Interviewer: A tryptophan, flanked by an isoleucine and two methionines, marks a strand of our target, an archaeal SET domain protein.

Its sequence is: MNIVIKNIGKKGKGVFAGKNFRKGKTILKIKHNNLLSEKEASSVSYHYQNHMSYVGSNKYSIMKSPERYINHSCDPNSYFKHANIYNEQLISIKPIKKGQEITCDYTIDSNPADIWMMKCRCGSKNCRKIIKPGFKKLKGKIQKGYIKYAPPWNKI

The starting binder, an 80-residue minibinder, is: DEREEEIERLRELTEEKMERALEDIDDDDEFSNAKIRAFFKDDDDDDSLELTVIMMDGNGDVLQVVRFKFRWKDIEEVLQ

How do they meet?

Designer: The binder's first strand pairs with the target strand carrying that residue, Trp116. Its first helix covers target Ile115 and Met117, and its sheet meets target Tyr46. All structures are computed, and each substitution's effect on binding comes from a model's rating of the interface, not from measurement.

Interviewer: The first round gives the binder asparagine in place of Glu30, serine in place of Asn33, glutamine in place of Arg37 and tyrosine in place of Ile54. What happens?

Designer: Predicted affinity decreases. Ser33 loses hydrogen bonds to target Lys10 and Arg121, and Gln37 loses one to target Gln49, perhaps because both are shorter. The start remains the working design.

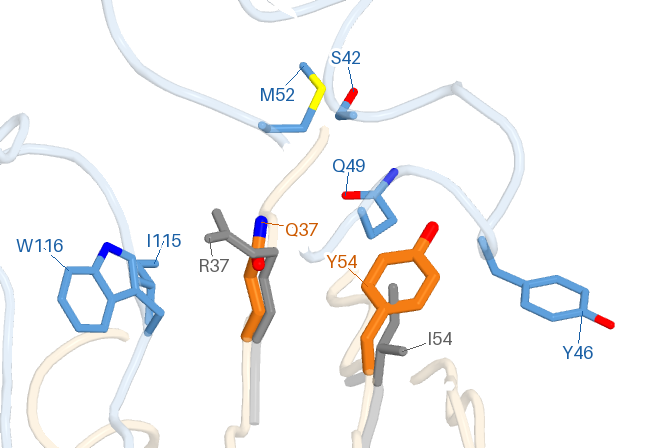
The Gln37 and Tyr54 substitutions near target Tyr46, Gln49 and Trp116, with old side chains gray, new ones orange and target residues blue. In every panel, a dashed line is a polar contact in that particular model; only those that persist from model to model count as bonds in the text.

Interviewer: Threonine in place of Asn33, asparagine in place of Arg37, serine in place of Ala38 and tryptophan in place of Phe40?

Designer: Far inferior by the score. Three of these positions touched target Ile115 or Trp116, but no reliable complex emerges to show what changes.

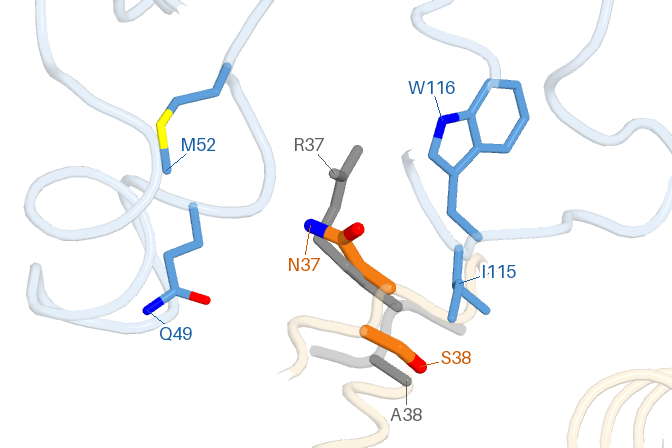
The Asn37 and Ser38 substitutions near target Gln49, Ile115 and Trp116.

Interviewer: Phenylalanine in place of Met18, isoleucine in place of Leu22, aspartate in place of Glu23 and isoleucine in place of Phe40?

Designer: Predicted affinity decreases. Phe18 loses target Trp116, and Ile22 loses target Ile130. Stiffer side chains may fit this hydrophobic patch less well.

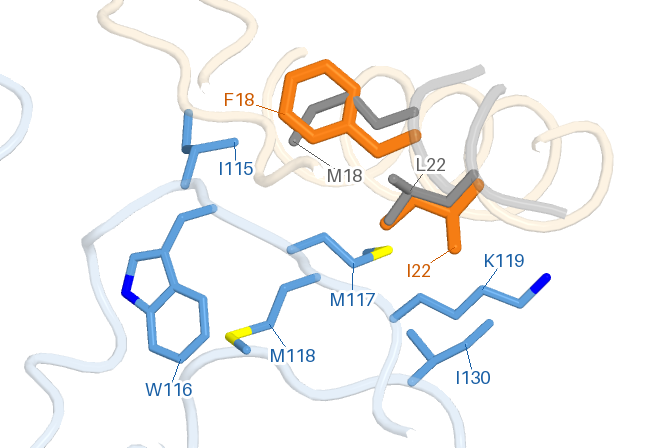
The Ile22 and Phe18 substitutions near target Trp116, Met117 and Ile130.

Interviewer: Arginine in place of Glu15, glutamine in place of Glu19, leucine in place of Ile36 and alanine in place of Asn59?

Designer: That is superior by the score, and all four enter the working design. Glu15 only touched target Met117; Arg15 also reaches target Ile115 and hydrogen-bonds to the backbone of target Pro112 and Ala113, partly displacing binder Arg11. Gln19 adds a bond to target Lys132. No single substitution can be credited.

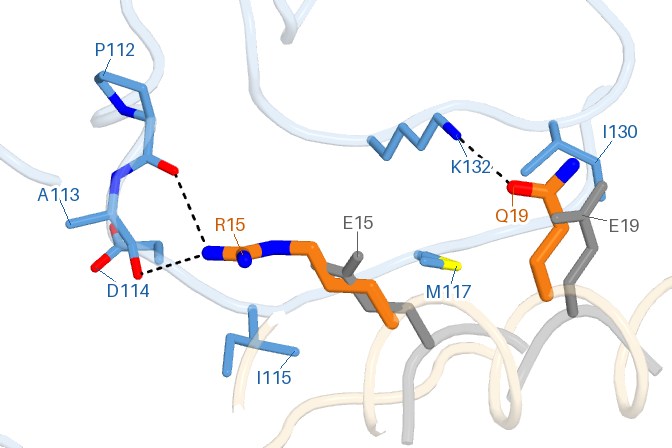
The Arg15 and Gln19 substitutions near target Pro112, Ala113 and Lys132.

Interviewer: Glycine in place of Lys35, tyrosine in place of Thr52, glutamine in place of Ala59 and leucine in place of Val62?

Designer: Predicted affinity decreases. Gln59 gains a hydrogen bond to target Lys13, but Gly35 gives up contacts with target Asn50 and Met118. Glycine also tends to destabilize strands.

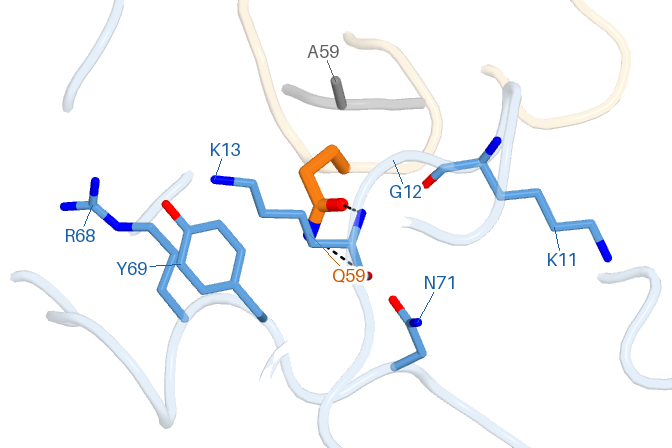
The Gln59 substitution near target Gly12 and Lys13.

Interviewer: Alanine in place of Glu12, valine in place of Ile25, asparagine in place of Ser32 and valine in place of Leu36?

Designer: The result is inferior by the score. Val25 and Val36 keep their backbone bonds, while Asn32 loses one of two bonds to target Arg121. With gains elsewhere, the contacts offer no clear explanation.

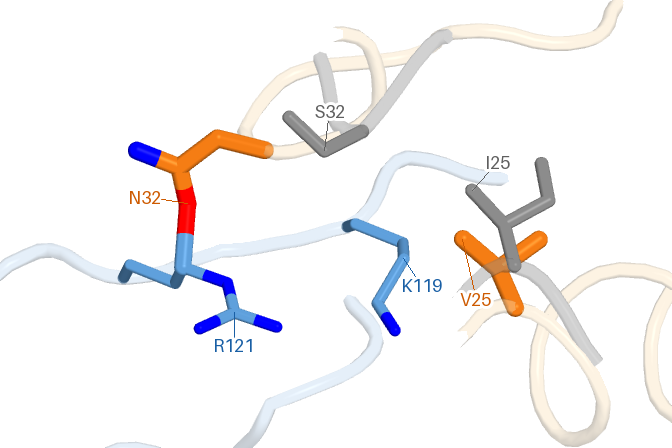
The Asn32 and Val25 substitutions near target Lys119 and Arg121.

Interviewer: Glutamine in place of Arg11, glutamate in place of Arg15, valine in place of Leu36 and tyrosine in place of Phe40?

Designer: Predicted affinity decreases. With both arginines gone, neither position bonds to the backbone around target Ala113, which may account for it.

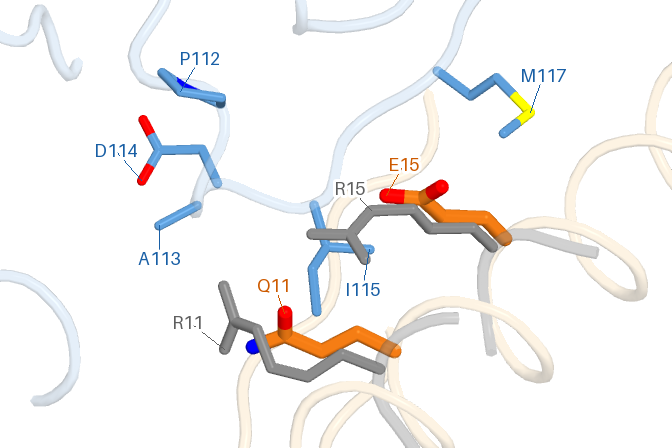
The Glu15 and Gln11 substitutions near target Ala113 and Ile115.

Interviewer: Tyrosine in place of Leu36, methionine in place of Ala38, phenylalanine in place of Ile54 and glutamine in place of Ala59?

Designer: Predicted affinity decreases sharply, and the binder's placement becomes uncertain. Leu36 and Ala38 paired with target Met117 and Ile115, so added bulk might disturb that pairing.

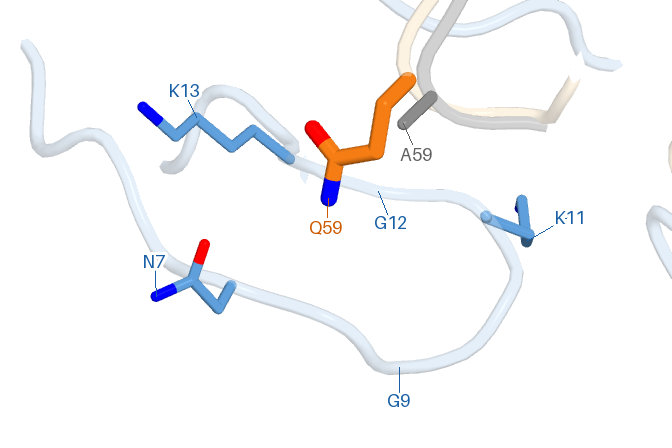
The Gln59 substitution near target Lys11, Gly12 and Lys13.

Interviewer: Lysine in place of Arg11, lysine in place of Arg37, threonine in place of Phe39 and glutamate in place of Arg67?

Designer: About level by the score, so the working design stands. Position 11 loses its hydrogen bond, but Lys37 still engages target Gln49 and Trp116, Thr39 touches target Ser42, and Glu67 bonds to target Tyr46 despite the reversed charge.

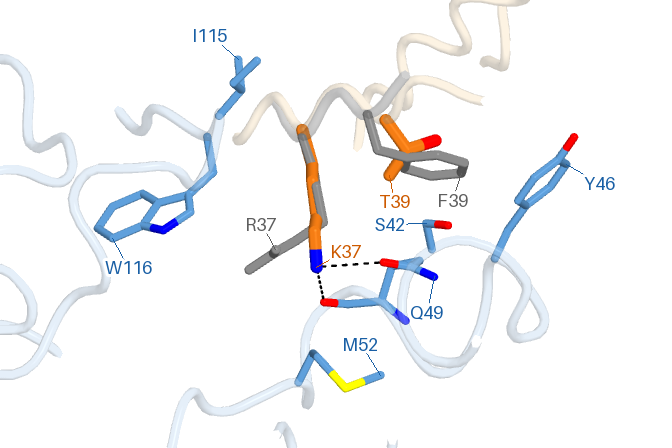
The Lys37 and Thr39 substitutions near target Ser42, Gln49 and Trp116.

Interviewer: Valine in place of Ala34, methionine in place of Lys35, tyrosine in place of Met56 and lysine in place of Phe68?

Designer: Predicted affinity increases, and all four carry forward. Val34, a good strand former, adds backbone pairing with target Lys119. Met35 trades a bond to target Asn50 for packing on target Trp116. Tyr56 keeps target Asn50 and adds packing and a backbone bond at target Tyr46. Lys68 makes no stable contact. The gain may be shared.

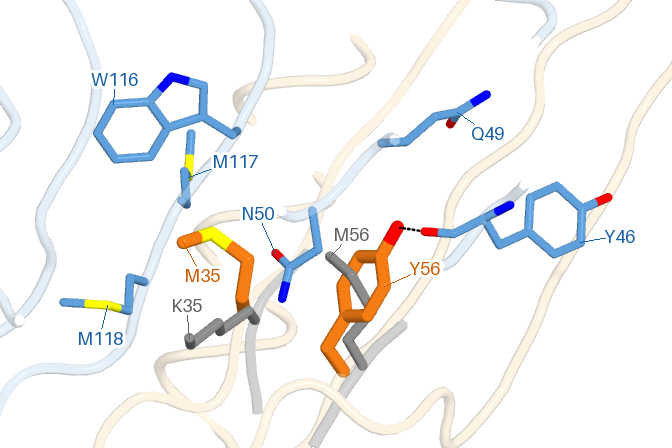
The Met35 and Tyr56 substitutions near target Tyr46, Asn50 and Trp116.

Interviewer: Tyrosine in place of Arg15, arginine in place of Asp29, leucine in place of Asn33 and leucine in place of Val65?

Designer: Much inferior by the score. Tyr15 finds new contacts, but Asp29's salt bridge to target Arg121 disappears, as does Asn33's pairing with target Lys119. Arginine is probably unwelcome near these positive charges.

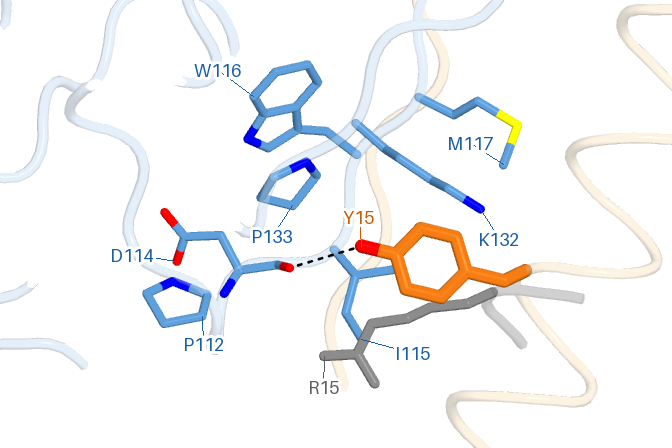
The Tyr15 substitution near target Asp114, Lys132 and Pro133.

Interviewer: Phenylalanine in place of Arg11, tyrosine in place of Asp29, tryptophan in place of Met35 and tyrosine in place of Ile54?

Designer: Predicted affinity decreases. Trp35 and Tyr54 touch more of the target, but position 11 loses its hydrogen bond, and binder positions 27 and 29 lose salt bridges to target Arg121. Extra packing apparently cannot compensate.

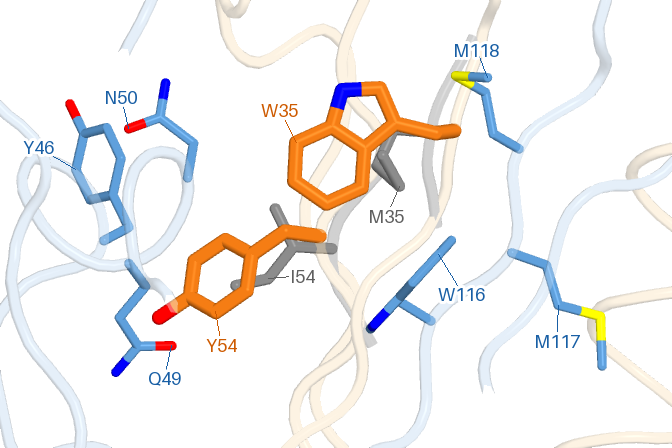
The Trp35 and Tyr54 substitutions near target Gln49, Asn50 and Trp116.

Interviewer: Glutamate in place of Asp27, glutamine in place of Glu30, isoleucine in place of Met35 and tyrosine in place of Ala38?

Designer: There is a large decrease in predicted affinity. Glu27 loses its hold on target Arg121, and Ile35 loses target Trp116. Tyr38 stays paired, yet binder Arg11 and Arg15 both release target Ala113, possibly through crowding.

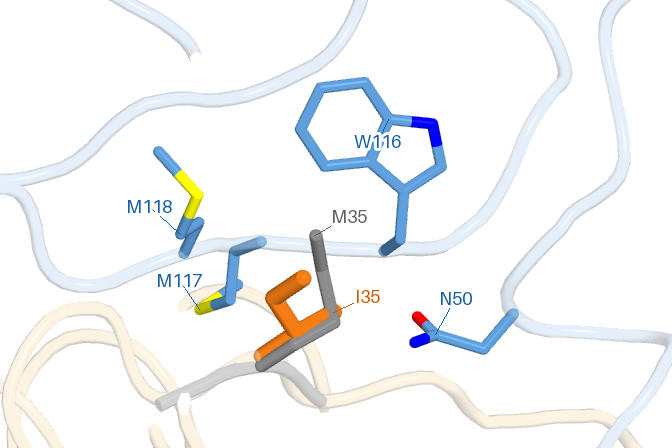
The Ile35 substitution near target Trp116 and Met118.

Interviewer: Glutamate in place of Arg15, glutamate in place of Gln19, leucine in place of Ile25 and leucine in place of Phe40?

Designer: Predicted affinity is essentially unchanged, and none is adopted. Glu15 loses target Ala113 and Ile115, while Glu19 forms a salt bridge with target Lys132, perhaps offsetting that. Arg15 seems replaceable here, with Arg11 present.

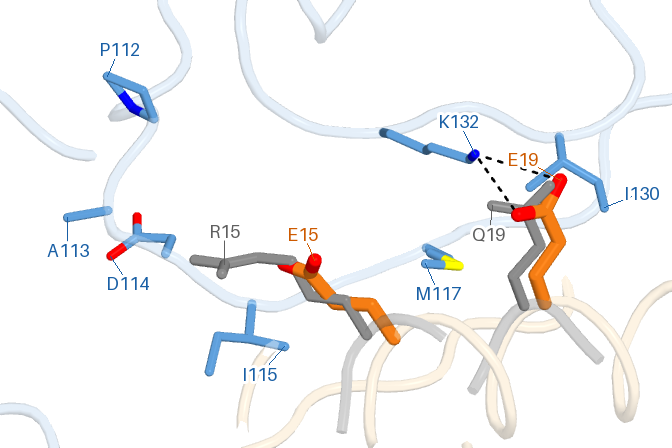
The Glu15 and Glu19 substitutions near target Ala113, Ile115 and Lys132.

Interviewer: Methionine in place of Asp27, tyrosine in place of Phe31, leucine in place of Ala38 and methionine in place of Ile54?

Designer: Far inferior by the score. Uncharged Met27 abandons target Arg121, and with position 38 enlarged, both helix arginines again release target Ala113.

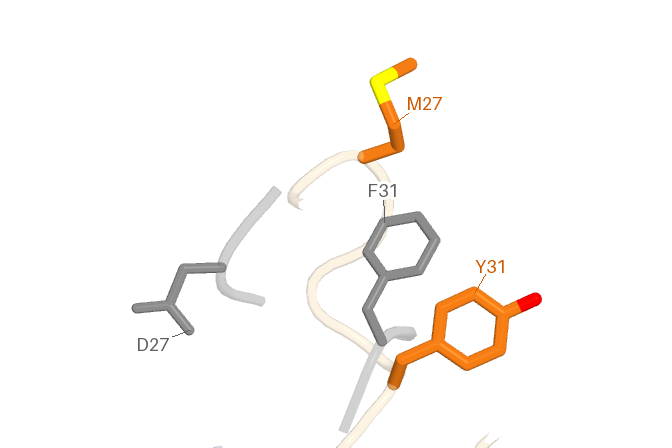
The Met27 and Tyr31 substitutions, with the old binder overlaid on the new pose and no target residue close enough to draw.

Interviewer: Serine in place of Thr52, leucine in place of Ile54, methionine in place of Tyr56 and glutamate in place of Gly60?

Designer: Predicted affinity decreases steeply. Ser52 only grazes target Tyr46 and Met56 loses it. Glu60's new bond to target Tyr69 seems a poor exchange.

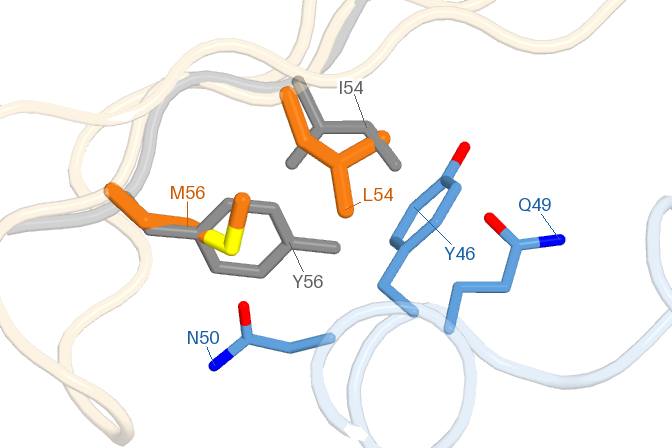
The Met56 and Leu54 substitutions near target Tyr46 and Asn50.

Interviewer: Phenylalanine in place of Asp26, asparagine in place of Asp29, methionine in place of Ala38 and leucine in place of Arg67?

Designer: By the score, it is greatly inferior. The binder shifts, and Phe26 settles on target Met117 and Ile130. However, Met38 loses backbone pairing, Asn29 lacks the salt bridge, and Leu67 cannot hydrogen-bond to target Tyr46.

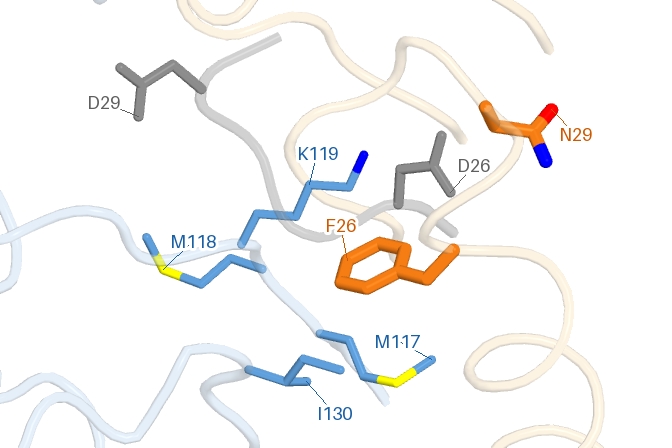
The Phe26 and Asn29 substitutions near target Met117, Lys119 and Ile130, with the old binder overlaid on the new pose.

Interviewer: Glutamine in place of Val34, leucine in place of Met35, tyrosine in place of Ile54 and asparagine in place of Tyr56?

Designer: Predicted affinity decreases greatly. Gln34 and Tyr54 add hydrogen bonds and Leu35 keeps its packing, but Asn56 loses target Tyr46, again suggesting the ring matters.

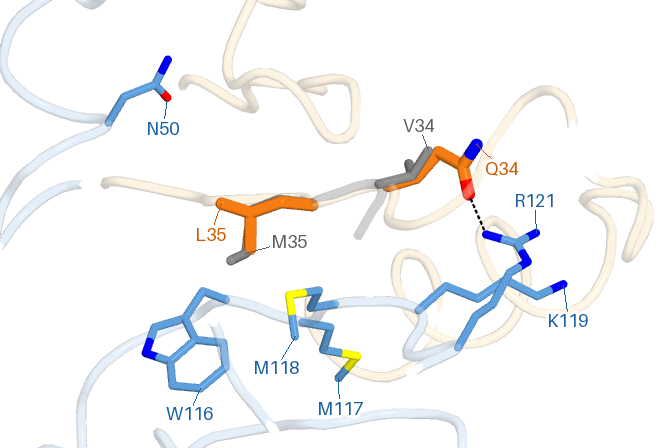
The Leu35 and Gln34 substitutions near target Trp116, Lys119 and Arg121.

Interviewer: Alanine in place of Arg11, isoleucine in place of Leu36, glutamine in place of Arg37 and glutamine in place of Phe39?

Designer: Far inferior by the score. Neither Ala11 nor binder Arg15 bonds to target Ala113, and Gln37 loses its hold on target Asn50 and Trp116, plausibly for lack of reach.

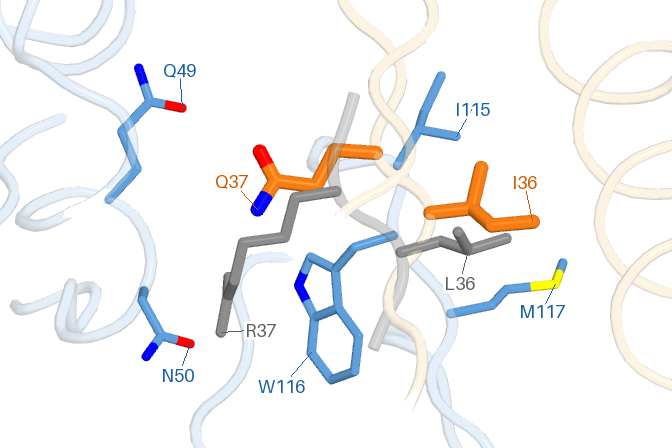
The Gln37 and Ile36 substitutions near target Asn50, Trp116 and Met117.

Interviewer: Which design comes out best?

Designer: The working design from round ten, which includes round four's substitutions. It is superior to the start by the score, with a confidently predicted interface.

Its sequence is: DEREEEIERLRELTREKMQRALEDIDDDDEFSNVMLRAFFKDDDDDDSLELTVIMYDGAGDVLQVVRKKFRWKDIEEVLQ

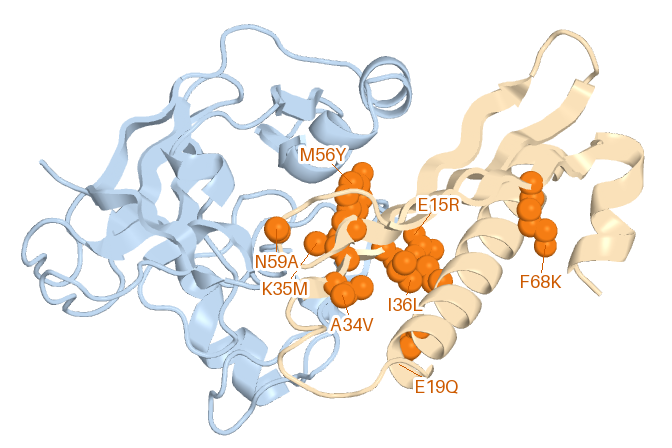
The final complex, with the target pale blue, the binder pale orange and side chains differing from the start as orange spheres.

Interviewer: What does this target want from a binder?

Designer: Substitutions came in groups, so individual preferences are inferences. The predictions favor a strand pairing with target Ile115, Met117 and Lys119, with small Ala38, hydrophobic Met35 and a long, basic residue at 37. On the binder's helix, they favor Met18 and Leu22 over the hydrophobic patch, and an arginine at 11 or 15 reaching the backbone of target Ala113. Binder Asp27 and Asp29 suit target Arg121, while Tyr56, Thr52, Ile54 and a polar residue at 67 surround target Tyr46. The predictions argue against enlarging Ala38, placing rings at 54, shortening residue 37, removing the loop's negative charges or giving up Tyr56.